# Mutating a minibinder against a lipoyl-binding domain-containing protein

The target was a lipoyl-binding domain-containing protein from Eubacteriales, or possibly one domain of it.

Target sequence: MEFNYDKFAFRVKEYYLYHQDECWVKQEENGLVTVGITDYMQKTGGDVAFVELLEAGAAVKQGGEMGSMETIKTTMTLVAPVSGVIKEVNGALEDEPQQINQDPYGSGWIYKIEPADLAGAKQALMDAKTYFPLMEEKIKNEMTK

Starting binder sequence: NEEEEEREVLRILMEHRDDLKRIAREEGLEDVTEEDLSTRDGMVEFFLARYQTGKRVVLRLLQEKLSDEEALKYIFAFARVMKRARQ

Here is the predicted structure of the unmutated complex.
């Protein structure tokens, strides 16, 4: 799914889930979820210079902080889209944080999390069809202000 | 190339070490000394021991002196220097 506004294309992955603070969730076959930031967030945040991430084994709560990233424009807080325990951290981001900008839904993944209660977490998550028009509204409001 | 960028970022930091010292103190590295930043190897050791804050200090310096595009290039080069020094 793609929304074009001015010179920019904002992409949404059709089979991911989305949290209101612009993190996505991909369900894995092994019961883990993979999480990262949306294309909207990386485009509006700017180029990532470095990240400050939690370690594997750390617990996170849905809506709580799970790290930060420093962009050329600002410092951005990463918000956990599910509660659970971090099982894996994307080690490539220490050396190549630009993967977040170049491929936010793929190689720009940040954590793999073992969710405490995925079914419960989904009550606060949106599918792509629900998220997409909300993203469009944010983009239009920001550009018409 | 990457090796040239790695040498260049260290040269930039050494050239502006007075500003780097000021920024380091502003970011909470209050006891940084001129001696800490007086040589390439000393500077690398200083930032290895303080890597998370050090990245922010270096990024701020690069943003004060360079364009955004150059600052990104050299913060990535700095990260490569630090990774090599850790090994």
């Amino acid at each position: 799914m793609e929304f074009n506004y001015d010179k920019f294309a904002f992409r949404v992955k059709e089979y991911y889930l989305y949290h209101q603070d612009e993190c996505w969730v991909k369900q894995e076959e092994n019961g883990l979820v993979t999480v990262g930031i949306t294309d909207y967030m990386q485009k509006t945040g700017g180029d990532v210079a470095f990240v400050e991430l939690l370690e594997a084994g750390a617990a996170v709560k849905q809506g709580g902080e799970m790290g930060s990233m420093e962009t050329i424009k600002t410092t951005m807080t990463l918000v956990a889209p599910v509660s659970g325990v971090i099982k894996e951290v994307n080690g490539a981001l220490e050396d190549e944080p630009q993967q977040i900008n170049q491929d936010p839904y793929g190689s720009g993944w940040i954590y793999k999390i073992e969710p405490a209660d995925l079914a419960g977490a989904k009550q606060a998550l949106m599918d792509a069809k629900t998220y997409f028009p909300l993203m469009e509204e944010k983009i239009k409001n920001e550009m018409t202000k | 190339n990457e090796e040239e960028e790695e040498r260049e970022v260290l040269r930039i930091l050494m050239e502006h070490r007075d500003d780097l010292k000021r920024i380091a103190r502003e970011e909470g590295l209050e006891d940084v000394t001129e001696e800490d930043l007086s040589t390439r190897d000393g500077m690398v050791e200083f930032f290895l021991a303080r890597y998370q804050t050090g990245k922010r200090v270096v990024l701020r310096l690069l943003q004060e002196k360079l364009s955004d595009e150059e600052a990104l290039k050299y913060i990535f080069a700095f990260a490569r220097v630090m990774k090599r020094a850790r090994q």

All structures and outcomes described here were predicted by computer, and none was measured.

## Arginine 56 to methionine, isoleucine 75 to leucine, lysine 83 to glycine

In the starting binder, Arg56 on helix 4 formed a salt bridge with the target's Glu52. On helix 5, Ile75 touched target Ala49, and Lys83 paired with target Asp95. The prediction was that these mutations greatly weakened binding, so the start remained the running best. The mutant could not be placed reliably, perhaps because it had lost positive charges facing acidic residues.

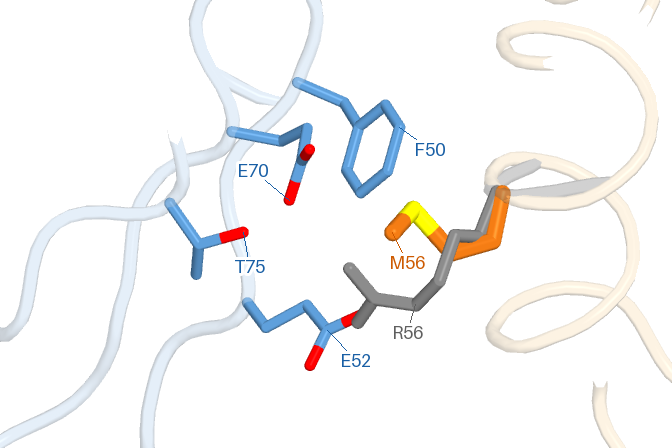
Arginine 56 to methionine, overlaid on the earlier pose near target Phe50, Glu52 and Glu70, with the old side chain gray, the new one orange and target residues blue. In every panel, a dashed line is a polar contact in that particular model; some don't hold up in repeat predictions, and the text doesn't count them.

## Phenylalanine 76 to tyrosine

The binder's Phe76 lay against the target's Ala49, Pro97 and Gln98. The mutant's predicted affinity came out ahead, making it the running best. Tyr76 kept the Gln98 contact and hydrogen-bonded to the backbone of target Val48, suggesting that the added hydroxyl anchored the ring. Elsewhere, binder Tyr51 gained a hydrogen bond to target Asp95, while Lys55 and Lys83 lost their salt bridges.

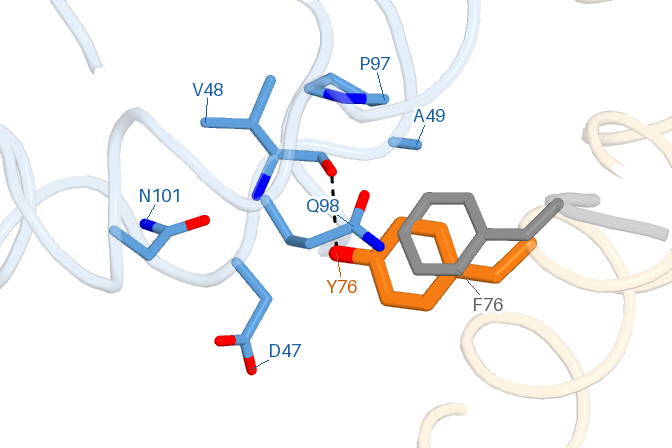
Phenylalanine 76 to tyrosine, near target Val48, Ala49, Pro97 and Gln98.

## Alanine 79 to leucine

Ala79, on the binder's helix 5, touched the target's Asp95. Leucine here produced much looser modelled binding and was set aside. No dependable pose emerged, so the contacts offered no explanation.

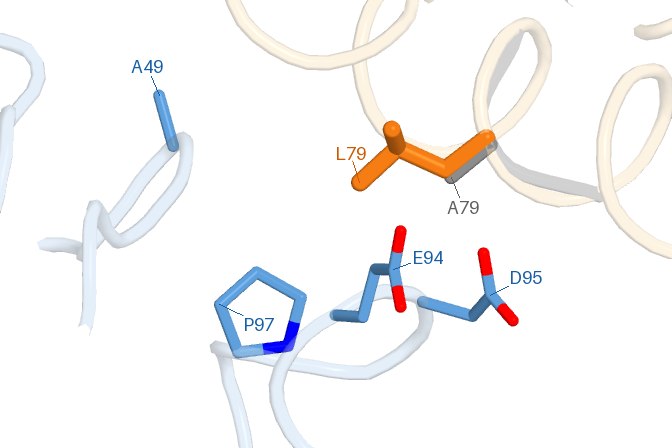
Alanine 79 to leucine, overlaid on the earlier pose near target Asp95 and Pro97.

## Isoleucine 75 to proline

The binder's Ile75 rested on the target's Ala49. Proline was predicted to weaken binding severely, and the complex became uncertain. Proline lacks the backbone hydrogen that helical bonding needs, so it probably distorted helix 5.

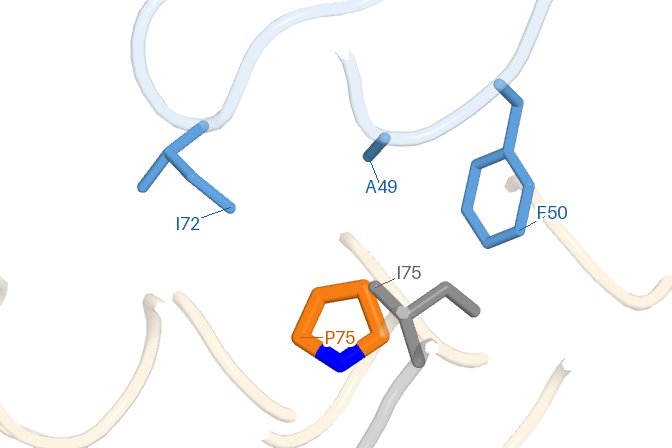
Isoleucine 75 to proline, near target Ala49, Phe50 and Ile72.

## Glutamate 30 to asparagine, glutamine 63 to lysine

Glu30 sat in a binder loop without lasting target contact, while Gln63 touched the target's Ile72 and hydrogen-bonded to its backbone. Computed affinity rose above the running best, and both mutations were kept. Lys63 made the same contacts as glutamine, and Asn30 made none. A more positive charge may have suited this acidic target, but the contacts did not explain the gain.

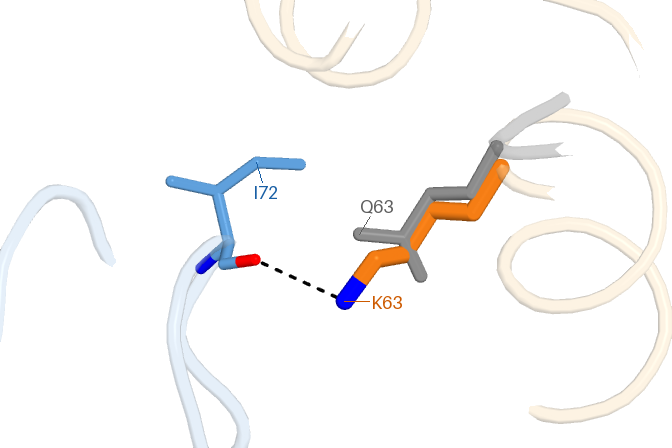
Glutamine 63 to lysine, beside target Ile72.

## Alanine 49 to glutamate, alanine 79 to leucine

The binder's own Ala49, on helix 3, had no steady target contact, and its Ala79 touched target Asp95. The pair produced roughly equivalent predicted binding and was not kept. Glu49 stayed off the interface, while Leu79 reached target Pro97 as well as Asp95. Leucine could evidently fit here, although why it had fared so differently before was unclear.

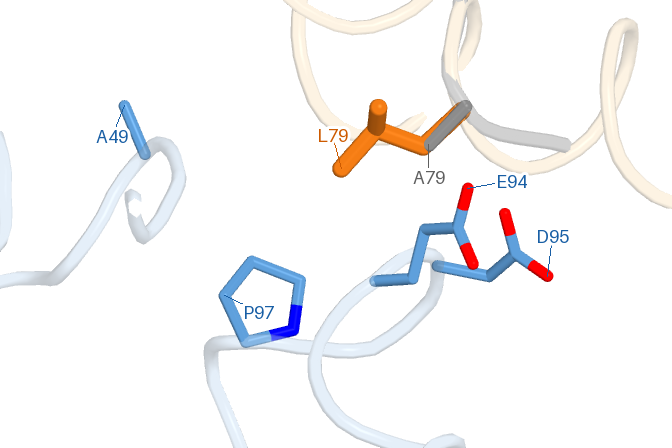
Alanine 79 to leucine, near target Asp95 and Pro97.

## Glutamate 5 to aspartate, methionine 14 to histidine, tyrosine 51 to phenylalanine

Glu5 and Met14, on the binder's helix 1, lay off the interface. Tyr51 touched the target's Glu94 and hydrogen-bonded to its Asp95. The mutations were expected to weaken binding and were dropped. Phe51 still touched Glu94 but had no hydroxyl for Asp95, and binder Gln52 and Lys55 lost hydrogen bonds to the target backbone. Those losses may have mattered, though His14 might also have unsettled the fold.

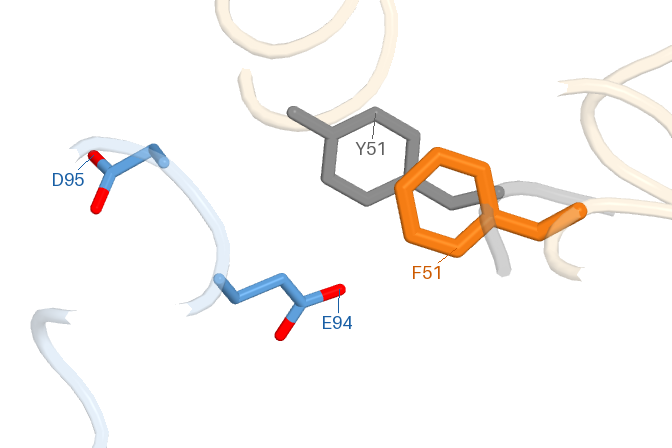
Tyrosine 51 to phenylalanine, near target Glu94 and Asp95.

## Tyrosine 51 to phenylalanine, isoleucine 75 to asparagine, alanine 79 to leucine

The binder's Tyr51 engaged the target's Glu94 and Asp95, Ile75 touched target Ala49, and Ala79 touched Asp95. This mutant came out ahead in predicted affinity and became the running best.

Asn75 kept the Ala49 contact and added a hydrogen bond to its backbone, Leu79 settled against target Pro97, and Phe51 stayed on Glu94. Binder Lys55 regained its salt bridge with Glu94 and bonded to the backbone of target Val51. An amide satisfying a strand's backbone plausibly helped, but no mutant tested Asn75 alone. Phe51 and Leu79 had both appeared in weaker mutants, so context seemed to matter.

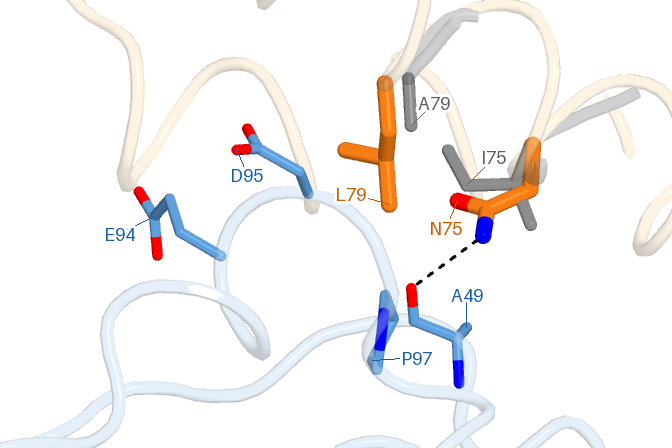
Alanine 79 to leucine and isoleucine 75 to asparagine, near target Ala49, Asp95 and Pro97.

## Tyrosine 76 to aspartate

The binder's Tyr76 now lay against the target's Val48, Pro97 and Gln98, still bonded to the Val48 backbone. Aspartate produced far looser computed binding than the running best. It held none of these contacts, probably being too short, and its charge may have been unwelcome near target Asp47.

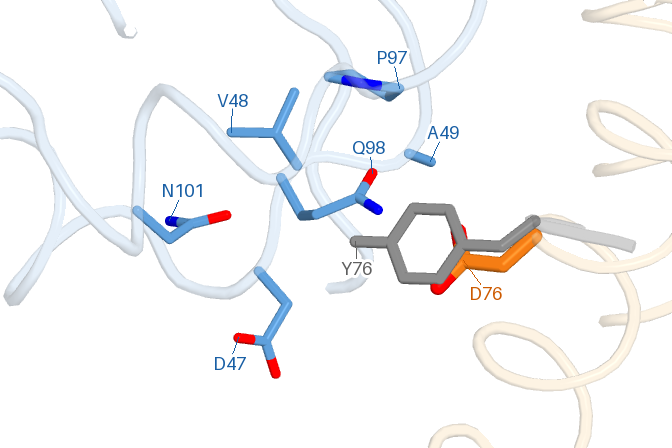
Tyrosine 76 to aspartate, near target Asp47, Val48, Pro97 and Gln98.

## Aspartate 68 to glutamate

Asp68, on the binder's helix 5, touched the target's Ile72. Glutamate was predicted to leave binding about unchanged and was not adopted. Glu68 kept that contact, although binder Leu72 lost its own with Ile72. The position seemed to tolerate a longer acid.

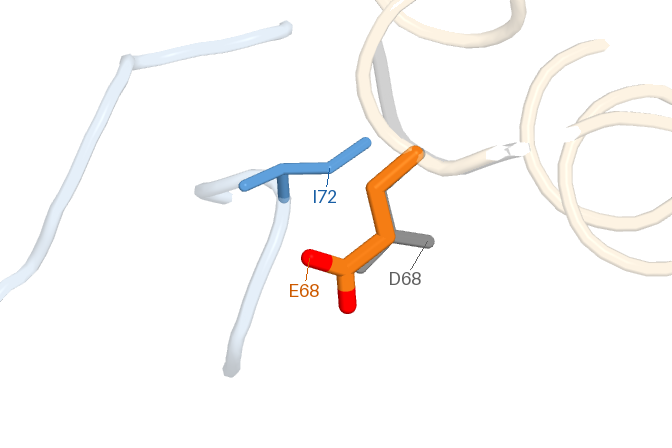
Aspartate 68 to glutamate, beside target Ile72.

## Phenylalanine 51 to alanine, leucine 72 to phenylalanine, tyrosine 76 to phenylalanine

The binder's Phe51 touched target Glu94, Leu72 spanned target Asp47, Ala49 and Ile72, and Tyr76 bonded to target Val48. Modelled affinity fell far behind the running best. Ala51 no longer reached the target, Phe72 lost Ala49, and Phe76 lost Val48. Binder Lys55 also gave up its hydrogen bond and salt bridge. Several anchors went together, and any could have contributed.

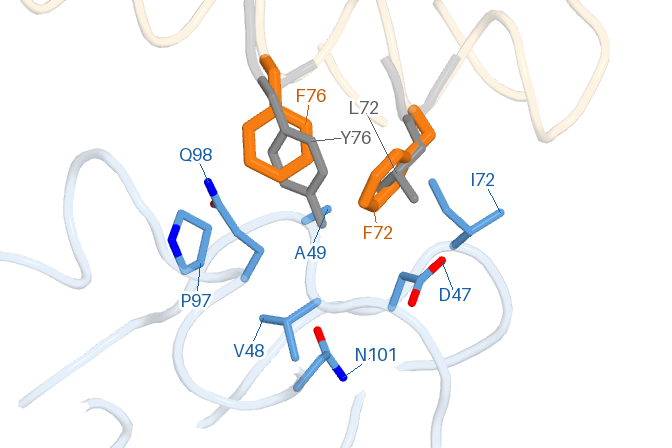
Tyrosine 76 to phenylalanine and leucine 72 to phenylalanine, near target Asp47, Val48, Ala49, Ile72 and Pro97.

## Phenylalanine 51 to valine, leucine 72 to serine, asparagine 75 to aspartate

The binder's Phe51 lay on target Glu94, while Leu72 and Asn75 both met target Ala49. These mutations produced much looser predicted binding, with no trustworthy pose. Valine and serine offered less nonpolar surface, and aspartate could not donate a hydrogen bond as the amide could, so each was a plausible cause.

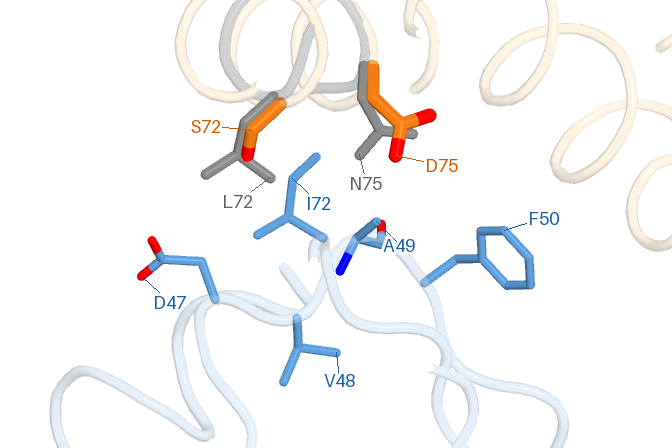
Leucine 72 to serine and asparagine 75 to aspartate, overlaid on the earlier pose near target Asp47, Ala49 and Ile72.

## Lysine 55 to tyrosine, leucine 72 to tyrosine, arginine 86 to glycine

The binder's Lys55 engaged target Phe50, Val51 and Glu94. Leu72 covered target Asp47, Ala49 and Ile72, and Arg86 formed a salt bridge with target Asp95. The prediction was for greatly weakened binding, and the mutant found no reliable position. Lost charge pairing, crowding by the new rings, or both may have been responsible.

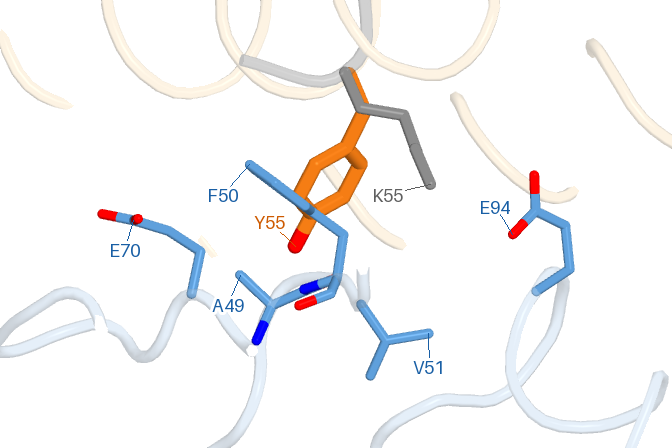
Lysine 55 to tyrosine, overlaid on the earlier pose near target Phe50, Val51 and Glu94.

## Phenylalanine 51 to tyrosine, tyrosine 76 to histidine, leucine 79 to isoleucine

The binder's Phe51 touched target Glu94, Tyr76 bonded to target Val48, and Leu79 rested on target Pro97. Expected affinity came out behind the running best. Tyr51 and Ile79 preserved their contacts, with Ile79 adding target Asp95, but His76 touched only target Ala49. The shorter ring's loss of the Val48 bond was the likeliest cause, though it was not isolated.

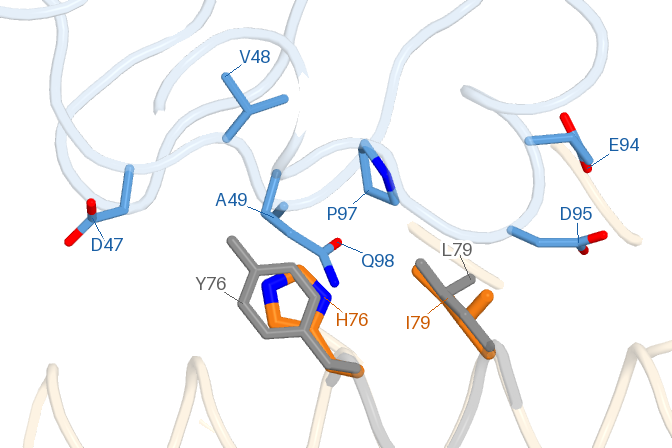
Tyrosine 76 to histidine and leucine 79 to isoleucine, near target Val48, Ala49, Asp95 and Pro97.

## Lysine 55 to alanine

The binder's Lys55 lay along target Phe50, bonded to the target's Val51 backbone and paired with its Glu94. Alanine produced looser modelled binding and was discarded. Ala55 retained only Phe50. Binder Arg86 picked up a salt bridge with Glu94, which apparently could not make up for the lysine's polar contacts.

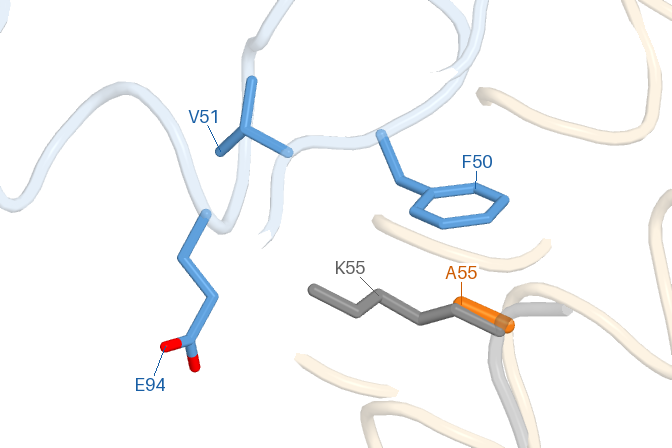
Lysine 55 to alanine, near target Phe50, Val51 and Glu94.

## Glutamate 5 to aspartate

The binder's Glu5 had no lasting target contact. Aspartate was predicted to leave binding essentially unchanged, and the running best stood. Asp5 also stayed clear of the target, suggesting that this mutation had contributed little to the earlier decline with His14 and Phe51.

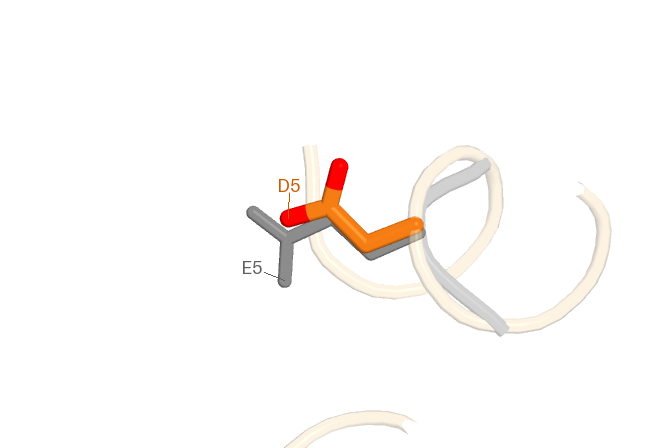
Glutamate 5 to aspartate, with no target residue close enough to draw.

## Arginine 56 to tyrosine

The binder's Arg56 touched target Phe50 and formed a salt bridge with target Glu52. The mutant's computed affinity trailed the running best. Tyr56 lay against Phe50 and target Glu70 but lost the salt bridge. Between these glutamates, positive charge seemed more valuable than an aromatic ring.

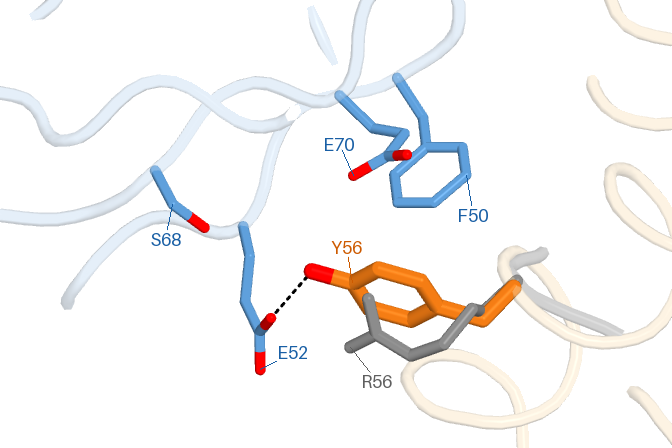
Arginine 56 to tyrosine, near target Phe50, Glu52 and Glu70.

## Glutamine 52 to tyrosine, aspartate 68 to isoleucine, asparagine 75 to phenylalanine

The binder's Gln52 hydrogen-bonded to target Glu94, Asp68 touched target Ile72, and Asn75 bonded to the target's Ala49 backbone. The mutations produced far looser predicted binding and were not kept. Tyr52 only grazed Glu94, Ile68 stayed on Ile72, and Phe75 touched Ala49 and target Phe50 without a hydrogen bond. Binder Lys55 also lost its backbone bond. Bulk was probably a poor exchange for these polar contacts.

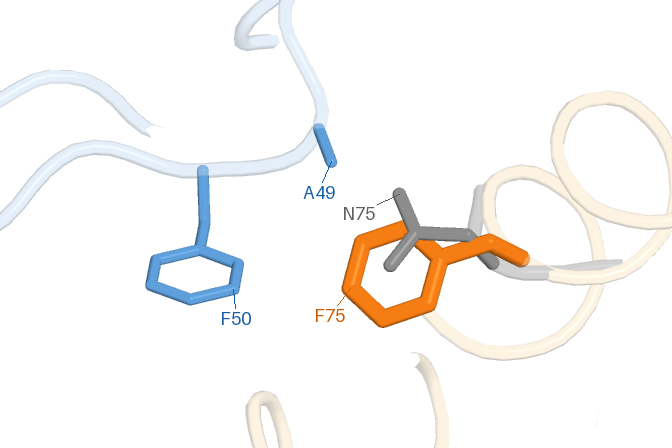
Asparagine 75 to phenylalanine, near target Ala49 and Phe50.

## The final design and what the target favored

The overall best carried Asn30, Phe51, Lys63, Asn75, Tyr76 and Leu79. It was predicted to bind far better than the start, with a confidently modelled interface.

Final binder sequence: NEEEEEREVLRILMEHRDDLKRIAREEGLNDVTEEDLSTRDGMVEFFLARFQTGKRVVLRLLKEKLSDEEALKYNYAFLRVMKRARQ

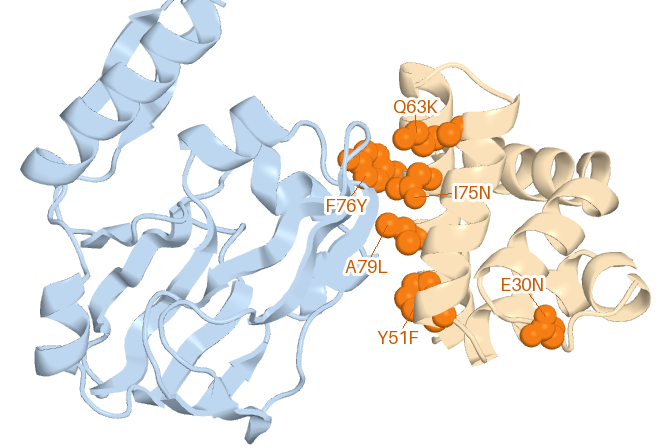
The final complex, with the target pale blue, the binder pale orange and side chains that differ from the start as orange spheres.

The predictions favored an interface on binder helices 4 and 5 that hydrogen-bonded to the target's backbone. Tyrosine at 76, reaching target Val48, had the clearest support. Asparagine at 75 and lysine at 63, bonding to target Ala49 and Ile72, were supported only in combination with other mutations.

They also favored long, positive side chains facing the target's acids, above all Lys55 at Glu94 and Arg56 at Glu52. Binder Gln52, Lys83 and Arg86 added contacts around target Glu94 and Asp95. Nonpolar side chains completed the fit, with Leu59 and Leu72 around target Ala49, Phe51 against target Glu94 and, depending on context, Leu79 on target Pro97. Position 68 accepted either acid.

The predictions argued against proline at 75, aspartate at 76 and removing the charge at 55 or 56. Small residues at 51, replacements for Leu72, and aspartate or phenylalanine at 75 also looked risky, though these were tested only alongside other mutations.